# Reading a Binding Site One Change at a Time

The target is an unannotated protein from an Actinomycetes bacterium: MLDNATEWSDAWVTSDDTIASCSELSISGCVVRDVRFTGADLGALHVDNTIFERCDFSGVVADSIDIVQSELRDCRMDAFSANGGRWHDVAIERCTMRDVSLRGTTWQHAEFAEVMFARADFTNATFEHACFERCDLTEAQFWHASLGGASFPGSRLDAVRGGLAFRGARIDLTQVTDVALTVFEGLEIVVVEE

The binder is a 91-residue minibinder, which starts as: MDRTEESYDLALRRLRRFLRRRGFGSGLDAEALLEYAIDYMEEFGNEARFVVEDADGDRYALIFRARVPLDDDEPFRFYQFRYDDLRRRRR

This is the structural model for those sequences.
């Protein structure tokens, strides 16, 4: 395997091999399909103007990430970890992202559709106008995050955590109980049982 | 499977998303704009660049490319769309 390349540019990429760990990976102007990054340590990850389809990022660790004008569709990303990165103009659709670690990330113009975010860690993340459409956010954590203006149409918020991070968020009537409970938690209002 | 046609569809989808997100929807027909860019590139080169301004005064360069990738067993025309943020005009 000749996987020493650190840059993919303007290409239509597929591979039968799992991508090896590297110190830096840049992907620009590509269509990437059916590629497995499973378990790789990718170092500094830079992505722009790229579409990933049916790729496997499960267990990937990136020391840093900067991803712009890109899409992830039908990808597996369970346990993906990339803290403190920038996600700008990104659409994520029909992906699994259970148990991801995305602490301190910044999201601008992000769209999420049919994403499995169970137990996702968005601690300290900032979202600008995010829409979580038909996502599963069961037990996701938003402590110290910013969700002003975010909406969650059709999404599950069971046991979501984050307290006052939900300031300014938009929810529907089916989501009231779950959000209220974490807001009460953030205000140190104790709910007692009889 | 025609990668030229598929790349056209992918570029069009991304252009539509950008226009919708920035509020250009009813003002700009994405397919007409992409077809215009393609016609331009057929005559003048493999890149077309247009500047647009939204209602808030934010400006964008819309950038279209049509290339034949260098490493190909079967050549195809790869259509792409991207945009760049431009510095806001001073008033």

The site is a face of neighboring target strands and the loops beside them. It offers greasy surface at Trp12, Val31, Ile51 and Ala91, acids at Asp10, Glu53, Glu71, Asp89 and Glu111, and bases at Arg33 and Arg73. The binder covers it with its first helix and its second and third strands. In the starting model, the helix brings many arginines to the target's acids, while binder Phe76 and Phe78 sit against the target's Trp12.

Every structure and every binding effect described here is computed, not measured. Each mutant is compared with the template, the best design so far.

## 1. Phe78Tyr

Does Phe78Tyr leave the binding affinity of the binder intact?

Prediction: No, affinity increases, and the mutant becomes the template. Residue 78 is on the binder's third strand. Phe78 lies against the target's Asp10, Ala11, Trp12 and Val31. Tyr78 keeps Asp10 and Trp12, reaches Gly29, and hydrogen-bonds to that glycine's backbone. A likely reason is that tyrosine keeps the aromatic ring and adds a polar group this edge can use.

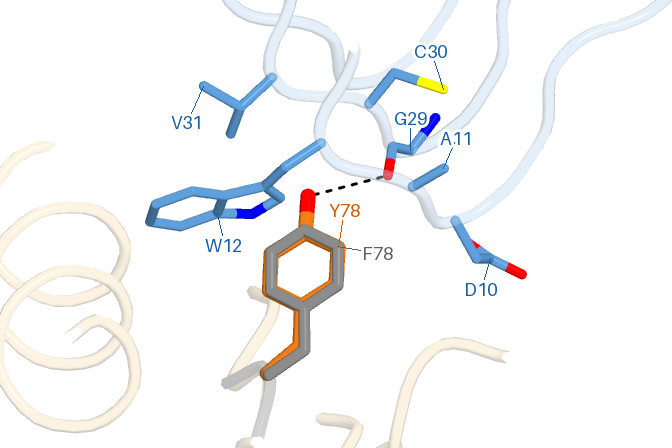
Phe78Tyr, with the old side chain in gray, the new one in orange and target residues in blue, among them Asp10, Trp12 and Gly29. The close-ups each come from a single predicted structure, whose polar contacts are dashed; a bond that most other predictions lack is treated as absent in the text.

## 2. Ser7His, Leu10Phe and Arg14Val

Determine whether binding rises after Ser7His, Leu10Phe and Arg14Val, all on the helix.

Prediction: No, it falls sharply, and the template stays. Ser7 and Leu10 both touch the target's Trp12; neither replacement does. His7 has only slight contact with Gly29 and Val31, and Phe10 shifts toward Asn49, Thr50, Ile51 and Glu71. Arg14 gives up its hydrogen bonds to Asn49 and the Gln69 backbone, leaving Val14 against Gln69. Binder Phe76 also loses Trp12. Weaker cover of that tryptophan may be the cause, but the three changes can't be separated.

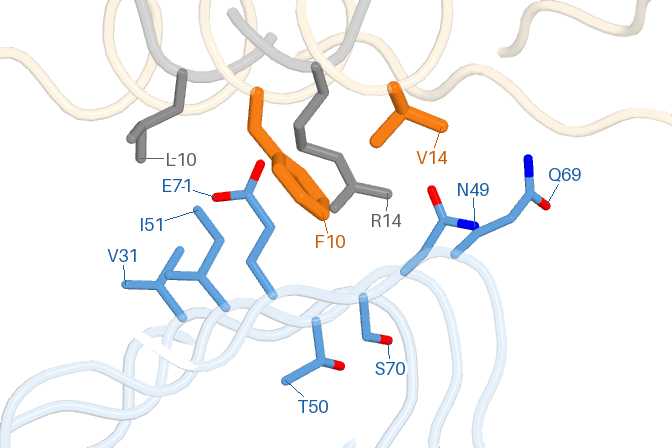
Leu10Phe and Arg14Val, shown near target residues including Asn49, Ile51, Gln69 and Glu71.

## 3. Arg14Lys, Arg21Lys and Arg67His

Could Arg14Lys, Arg21Lys and Arg67His cost the binder some of its grip on the target?

Prediction: No, the grip stays about as before, and the template is kept. On the helix, Lys14 retains the hydrogen bonds to Asn49 and the Gln69 backbone but not the packing on Ile51 and Glu71. Lys21 keeps its salt bridge with Glu111. On the second strand, His67 still touches Asp10 without Arg67's salt bridge, while binder Arg65 gains one there. The result fits a swap that largely preserves positive charge where it is used.

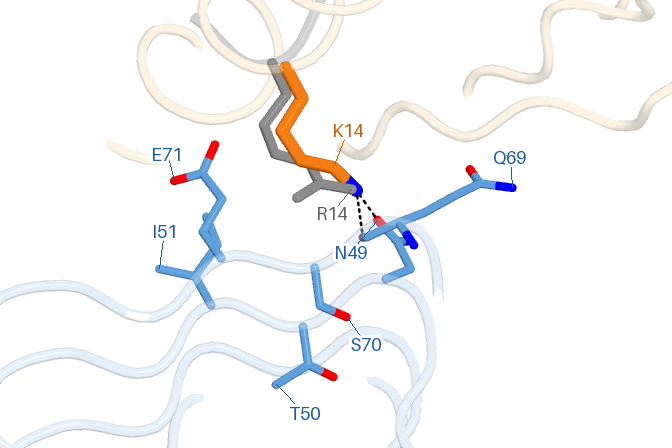
Arg14Lys, shown near target residues including Asn49, Ile51, Gln69 and Glu71.

## 4. Leu10Tyr, Arg21Trp and Arg22Tyr

Does the set Leu10Tyr, Arg21Trp and Arg22Tyr leave the binding affinity of the binder intact?

Prediction: No, affinity increases, and all three changes enter the template. All are on the helix. Leu10 covers the target's Trp12 and Ile51; Tyr10 adds Val31 and Glu53, with hydrogen bonds to Arg33 and Glu53. Trp21 trades Arg21's salt bridge with Glu111 for a hydrogen bond and also covers Asp89 and His109. Tyr22 replaces a salt bridge to Asp89 with a hydrogen bond. Large aromatic side chains with a polar edge seem to suit this mixed surface, though no single change can claim the gain.

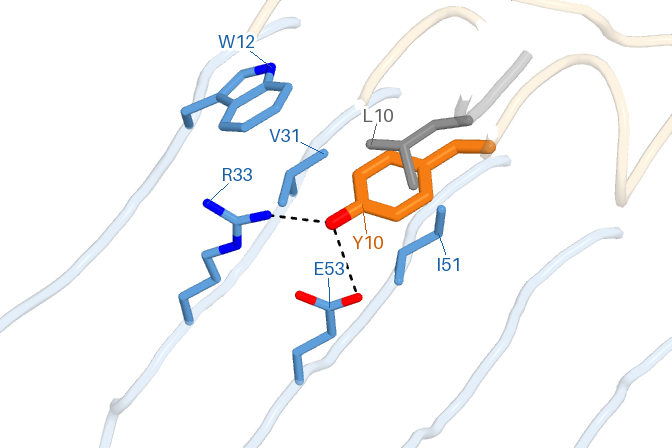
Leu10Tyr, shown near the target's Trp12, Val31, Arg33, Ile51 and Glu53.

## 5. Arg3Lys

Determine whether binding rises after Arg3Lys, near the start of the helix.

Prediction: No, it stays about flat, and the template is unchanged. Arg3 rests on the target's Trp12, and so does Lys3. Both side chains are long and positively charged, which probably explains why the exchange matters so little.

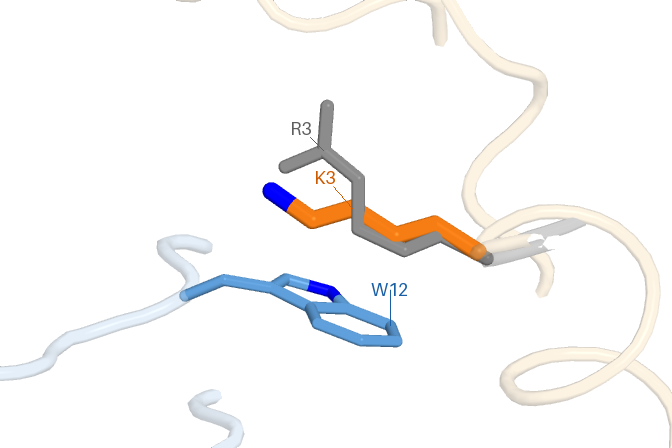
Arg3Lys, shown beside the target's Trp12.

## 6. Arg13Glu, Arg67Ile and Pro69Leu

Could Arg13Glu, Arg67Ile and Pro69Leu cost the binder some of its grip on the target?

Prediction: No, the grip tightens, and all three changes join the template. On the helix, Arg13 pairs with the target's Glu71 but crowds Arg73, which has the same charge. Glu13 forms a salt bridge with Arg73 instead, and binder Arg14 takes up the one with Glu71. On the second strand, Ile67 keeps contact with Asp10 but loses the salt bridge, while Leu69 covers Ala11 and Trp12, where Pro69 had no steady contact. Better charge matching and more greasy cover are both plausible reasons; the trial doesn't divide the credit.

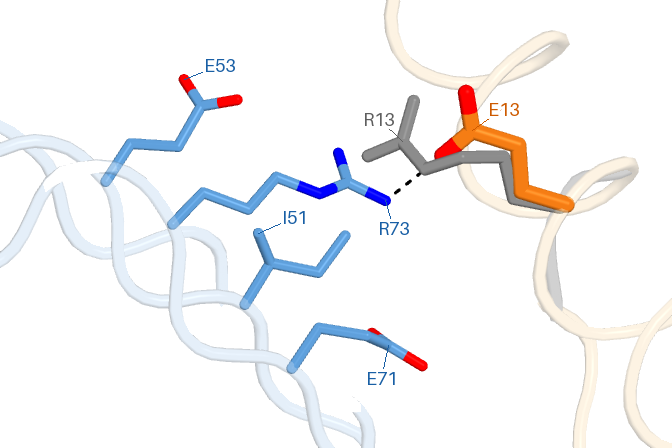
Arg13Glu, shown near the target's Ile51, Glu53, Glu71 and Arg73.

## 7. Arg17Lys, Ile67Val and Phe81Tyr

Does the set Arg17Lys, Ile67Val and Phe81Tyr leave the binding affinity of the binder intact?

Prediction: No, affinity drops, and the template stays. Helix residue Lys17 holds Arg17's place on the target's Glu71 and Ala91 and its salt bridge with Glu71, adding one with Glu93. The second-strand change to Val67 leaves only slight contact with Asp10, as expected of a smaller side chain. On the third strand, residue 81 loses its backbone hydrogen bond to Asn49. Which change does the harm is unresolved.

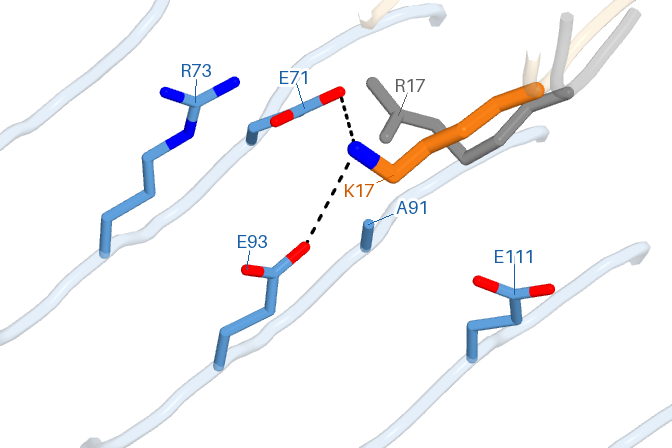
Arg17Lys, shown near target residues including Glu71, Arg73, Ala91 and Glu111.

## 8. Arg82Trp

Determine whether binding rises after Arg82Trp, on the third strand.

Prediction: No, it stays about flat, and the template is kept. Arg82 makes only slight contact with the target's Asn49 and Gln69. Trp82 settles against Asn49, and binder Arg14 gains a hydrogen bond to it, but neighboring Phe81 loses its backbone hydrogen bond to the same residue. These gains and losses may simply offset each other.

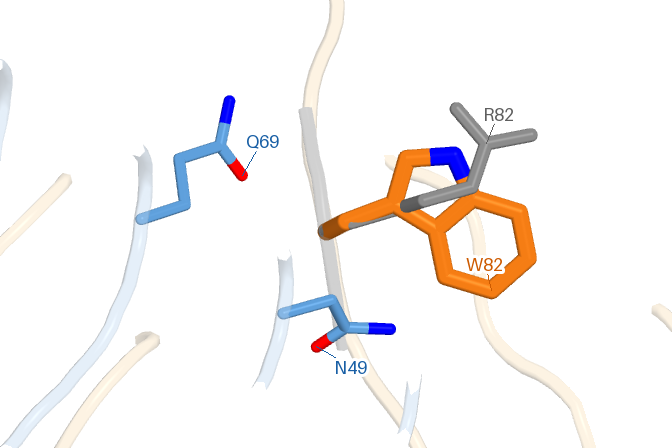
Arg82Trp, shown near the target's Asn49 and Gln69.

## 9. Arg14Ala

Could Arg14Ala cost the binder some of its grip on the target?

Prediction: No, the grip stays about as before, and the template does not change. Arg14, midway along the helix, touches the target's Asn49, hydrogen-bonds to the Gln69 backbone and pairs with Glu71. Ala14 is too short to do this and keeps only slight contact with Glu71. Binder Glu13 loses its salt bridge with Arg73 as well. The contacts alone would suggest a cost, so they don't explain this result.

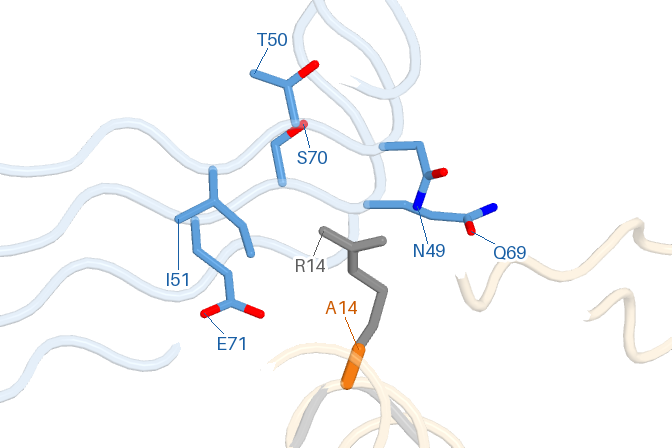
Arg14Ala, shown near target residues including Asn49, Ile51, Gln69 and Glu71.

## 10. Arg14Gln, Ile67Val and Leu69Arg

Does the set Arg14Gln, Ile67Val and Leu69Arg leave the binding affinity of the binder intact?

Prediction: No, affinity drops, and the template stays. Gln14 keeps a hydrogen bond to the target's Glu71 but loses Arg14's other contacts. On the second strand, Val67 no longer holds Asp10, and Arg69 moves to Asp10 and its backbone, abandoning Ala11 and Trp12. Since Arg14Ala alone costs little, the strand changes are the likelier source: a charged side chain gives up greasy cover. That remains an inference.

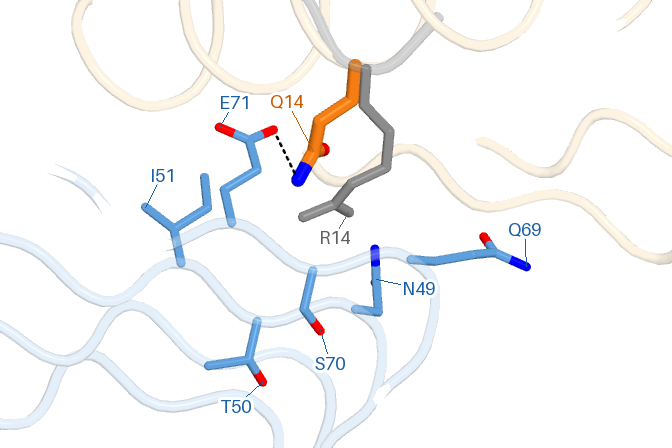
Arg14Gln, shown near target residues including Asn49, Ile51, Gln69 and Glu71.

## 11. Glu6Gln, Glu13Leu and Tyr22Ile

Determine whether binding rises after Glu6Gln, Glu13Leu and Tyr22Ile, all on the helix.

Prediction: No, it falls, and the template is retained. Gln6 keeps a hydrogen bond to the target's Arg33 where Glu6 had a salt bridge. Leu13 gives up the salt bridge with Arg73, and Ile22 loses both the hydrogen bond to Asp89 and the contact with His109. The likely common thread is lost charge and polarity opposite polar target residues, with the shares unknown.

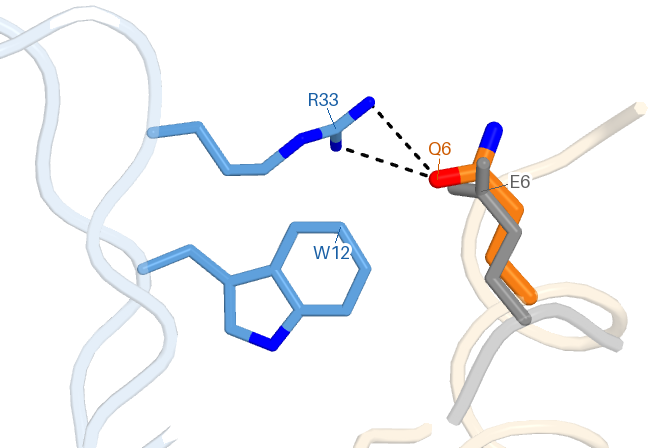
Glu6Gln, shown near the target's Trp12 and Arg33.

## 12. Arg82Phe

Could Arg82Phe cost the binder some of its grip on the target?

Prediction: No, the grip stays about as before, and the template is unchanged. Phe82, on the third strand, lies against the target's Asn49, which Arg82 only grazes. Again Phe81's backbone hydrogen bond to Asn49 disappears, while binder Tyr22 gains one to His109. As with Trp82, the added aromatic contact may be balanced by what is lost nearby.

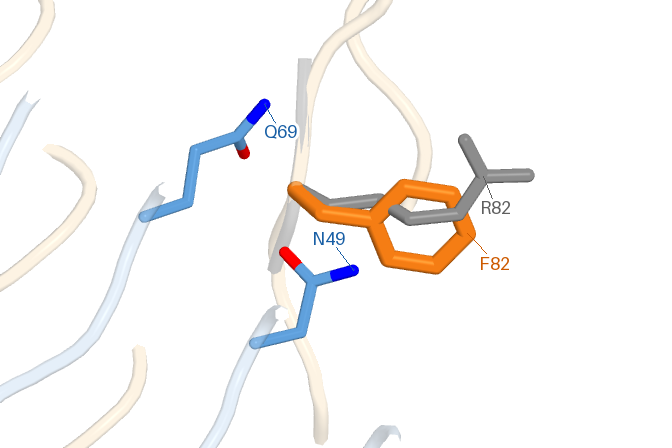
Arg82Phe, shown near the target's Asn49 and Gln69.

## 13. Tyr83Lys

Does Tyr83Lys leave the binding affinity of the binder intact?

Prediction: No, affinity drops sharply, and the template stays. Tyr83, on the third strand, covers the target's Gln69 and Asp89, hydrogen-bonds to Asp89 and makes a backbone hydrogen bond to Gln69. Lys83 holds none of this, despite a charge opposite to Asp89's. Binder Tyr10 also loses Trp12, Val31 and Glu53. Losing the aromatic ring probably matters more here than gaining a positive charge.

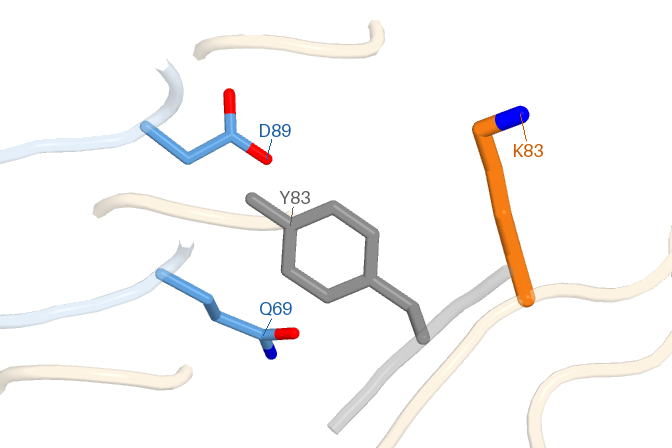
Tyr83Lys, shown near the target's Gln69 and Asp89.

## 14. Arg17Val, Phe76Val and Tyr83Phe

Determine whether binding rises after Arg17Val, Phe76Val and Tyr83Phe.

Prediction: No, it falls sharply, and the template is kept. On the helix, Val17 loses Arg17's salt bridge with the target's Glu71 and its contact with Ala91. On the third strand, Val76 no longer reaches Trp12, while Phe83 loses only the hydrogen bond to Asp89. Smaller side chains leaving target surface uncovered could account for much of the drop, but the group can't be split here.

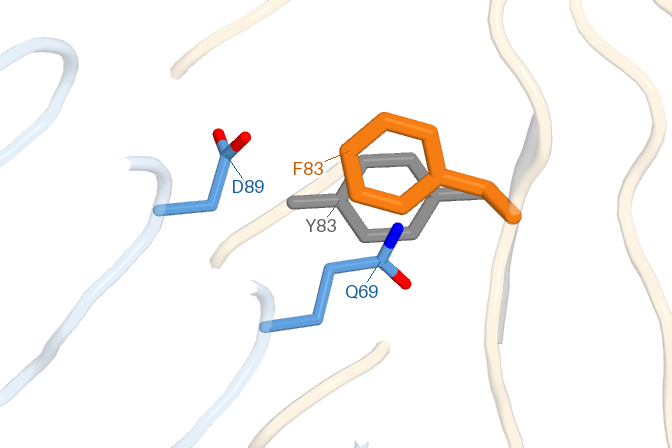
Tyr83Phe, shown near the target's Gln69 and Asp89.

## 15. Arg17Tyr, Trp21Arg and Tyr83Leu

Could Arg17Tyr, Trp21Arg and Tyr83Leu cost the binder some of its grip on the target?

Prediction: Yes, the grip loosens greatly, and the template stays. Helix residue Tyr17 finds new contacts around the target's Asp89, Val90 and Glu111, but loses the salt bridge with Glu71. Arg21 keeps His109 while losing Asp89 and Glu111. On the third strand, Leu83 retains only the backbone hydrogen bond to Gln69. The loss of aromatic cover at 21 and 83 may outweigh what Tyr17 gains.

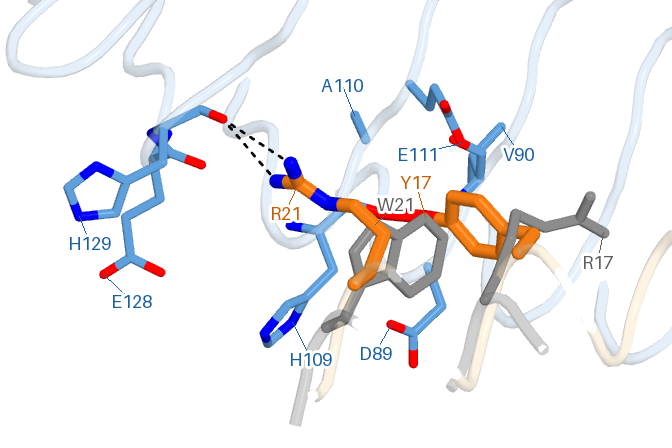
Arg17Tyr and Trp21Arg, shown near target residues including Asp89, Val90, His109 and Glu111.

## 16. Tyr10Val, Arg14Ala and Tyr22Phe

Does the set Tyr10Val, Arg14Ala and Tyr22Phe leave the binding affinity of the binder intact?

Prediction: No, affinity drops sharply, and the template stays. All three are on the helix. Tyr10 spans the target's Trp12, Val31, Ile51, Glu53 and Arg73, with hydrogen bonds to Arg33 and Glu53; Val10 keeps only Ile51. Phe22 still touches His109 but loses the hydrogen bond to Asp89. Because Arg14Ala alone is nearly neutral, suspicion falls mainly on the small, nonpolar Val10, without proof.

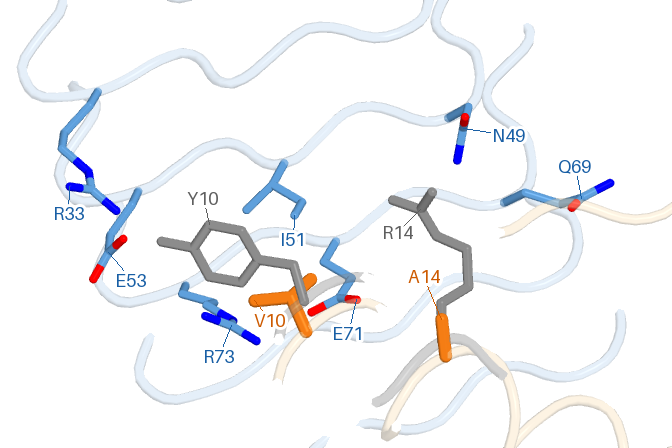
Tyr10Val and Arg14Ala, shown near target residues including Arg33, Ile51, Glu53 and Glu71.

## 17. Phe81His

Determine whether binding rises after Phe81His, on the third strand.

Prediction: No, it falls, and the template is unchanged. Phe81 makes a backbone hydrogen bond to the target's Asn49; His81 has only slight contact there. Yet both changes at residue 82 lose that same bond at little cost, and Arg14's lost salt bridge with Glu71 is also dispensable in Arg14Ala. The contacts therefore leave this drop unexplained.

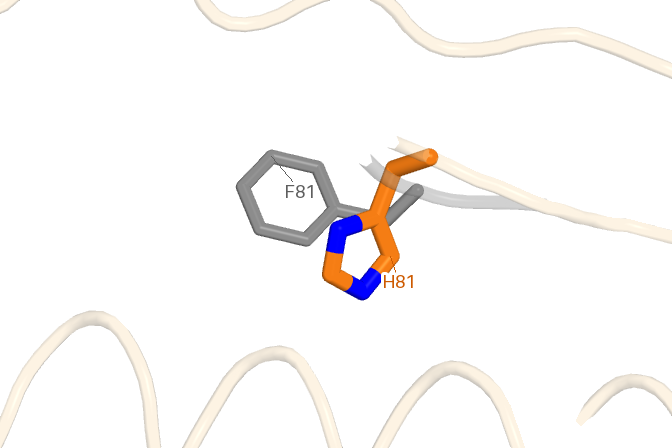
Phe81His, with no target residue close enough to be drawn.

## 18. Phe76Val

Could Phe76Val cost the binder some of its grip on the target?

Prediction: Yes, the grip loosens greatly, and the template stands. Phe76, on the third strand, lies against the target's Trp12; Val76 makes no lasting contact. Binder Tyr10 also lets go of Glu53, and Tyr78 loses Gly29. Valine is probably too small to cover the tryptophan. This single change suffices for a large predicted loss, so it may account for much of the fall when it appeared with Arg17Val and Tyr83Phe.

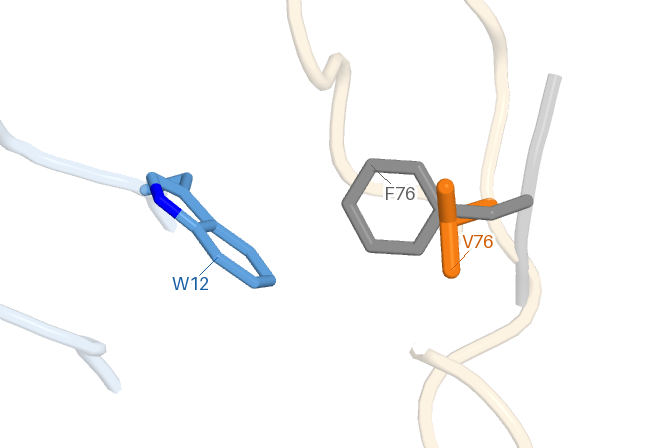
Phe76Val, shown beside the target's Trp12.

## The best design

The overall best is the template formed by Arg13Glu, Arg67Ile and Pro69Leu, on top of Phe78Tyr, Leu10Tyr, Arg21Trp and Arg22Tyr. It is predicted to bind far better than the start.

Final binder: MDRTEESYDYALERLRRFLRWYGFGSGLDAEALLEYAIDYMEEFGNEARFVVEDADGDRYALIFRAIVLLDDDEPFRYYQFRYDDLRRRRR

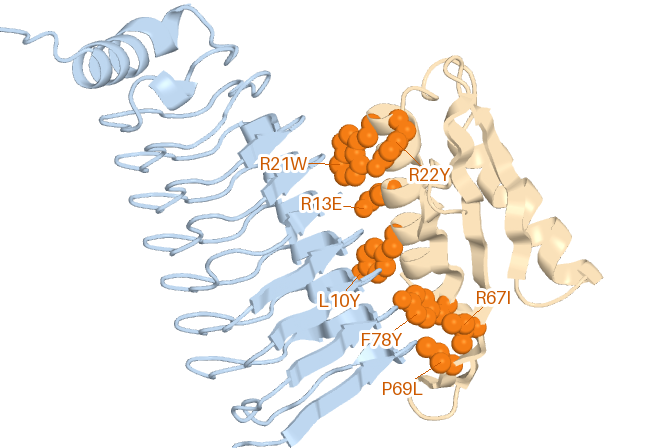
The whole final complex, with the target in pale blue, the binder in pale orange and the side chains changed from the start as orange spheres.

## What this target wants from a binder

The predictions favor aromatic cover of the target's Trp12 above all. Position 76 wants phenylalanine, since valine alone is very costly. Position 78 does better with tyrosine than phenylalanine. Position 10 appears to want tyrosine, which combines a broad ring with hydrogen bonds to Arg33 and Glu53, although its rivals were tried only in groups. Leucine at 69 looks useful beside Trp12, with the same caution.

At the other end of the site, position 83 wants tyrosine: lysine alone is very costly, and phenylalanine and leucine appear only in groups that fare badly. Tryptophan at 21 and tyrosine at 22 arrived together in a favorable group, and replacements appear only in losing ones.

Charge should match its partner. The predictions favor glutamate at 6 and 13, facing Arg33 and Arg73, and arginine at 17, near Glu71, though all of this evidence comes from grouped changes. Position 81 prefers phenylalanine to histidine, for reasons the contacts don't show.

Some places are forgiving. Position 3 accepts arginine or lysine, position 82 accepts arginine, tryptophan or phenylalanine, and position 14 tolerates even alanine. What to avoid is shrinking the aromatics over Trp12, putting lysine at 83, or judging a residue only by how many contacts it appears to make.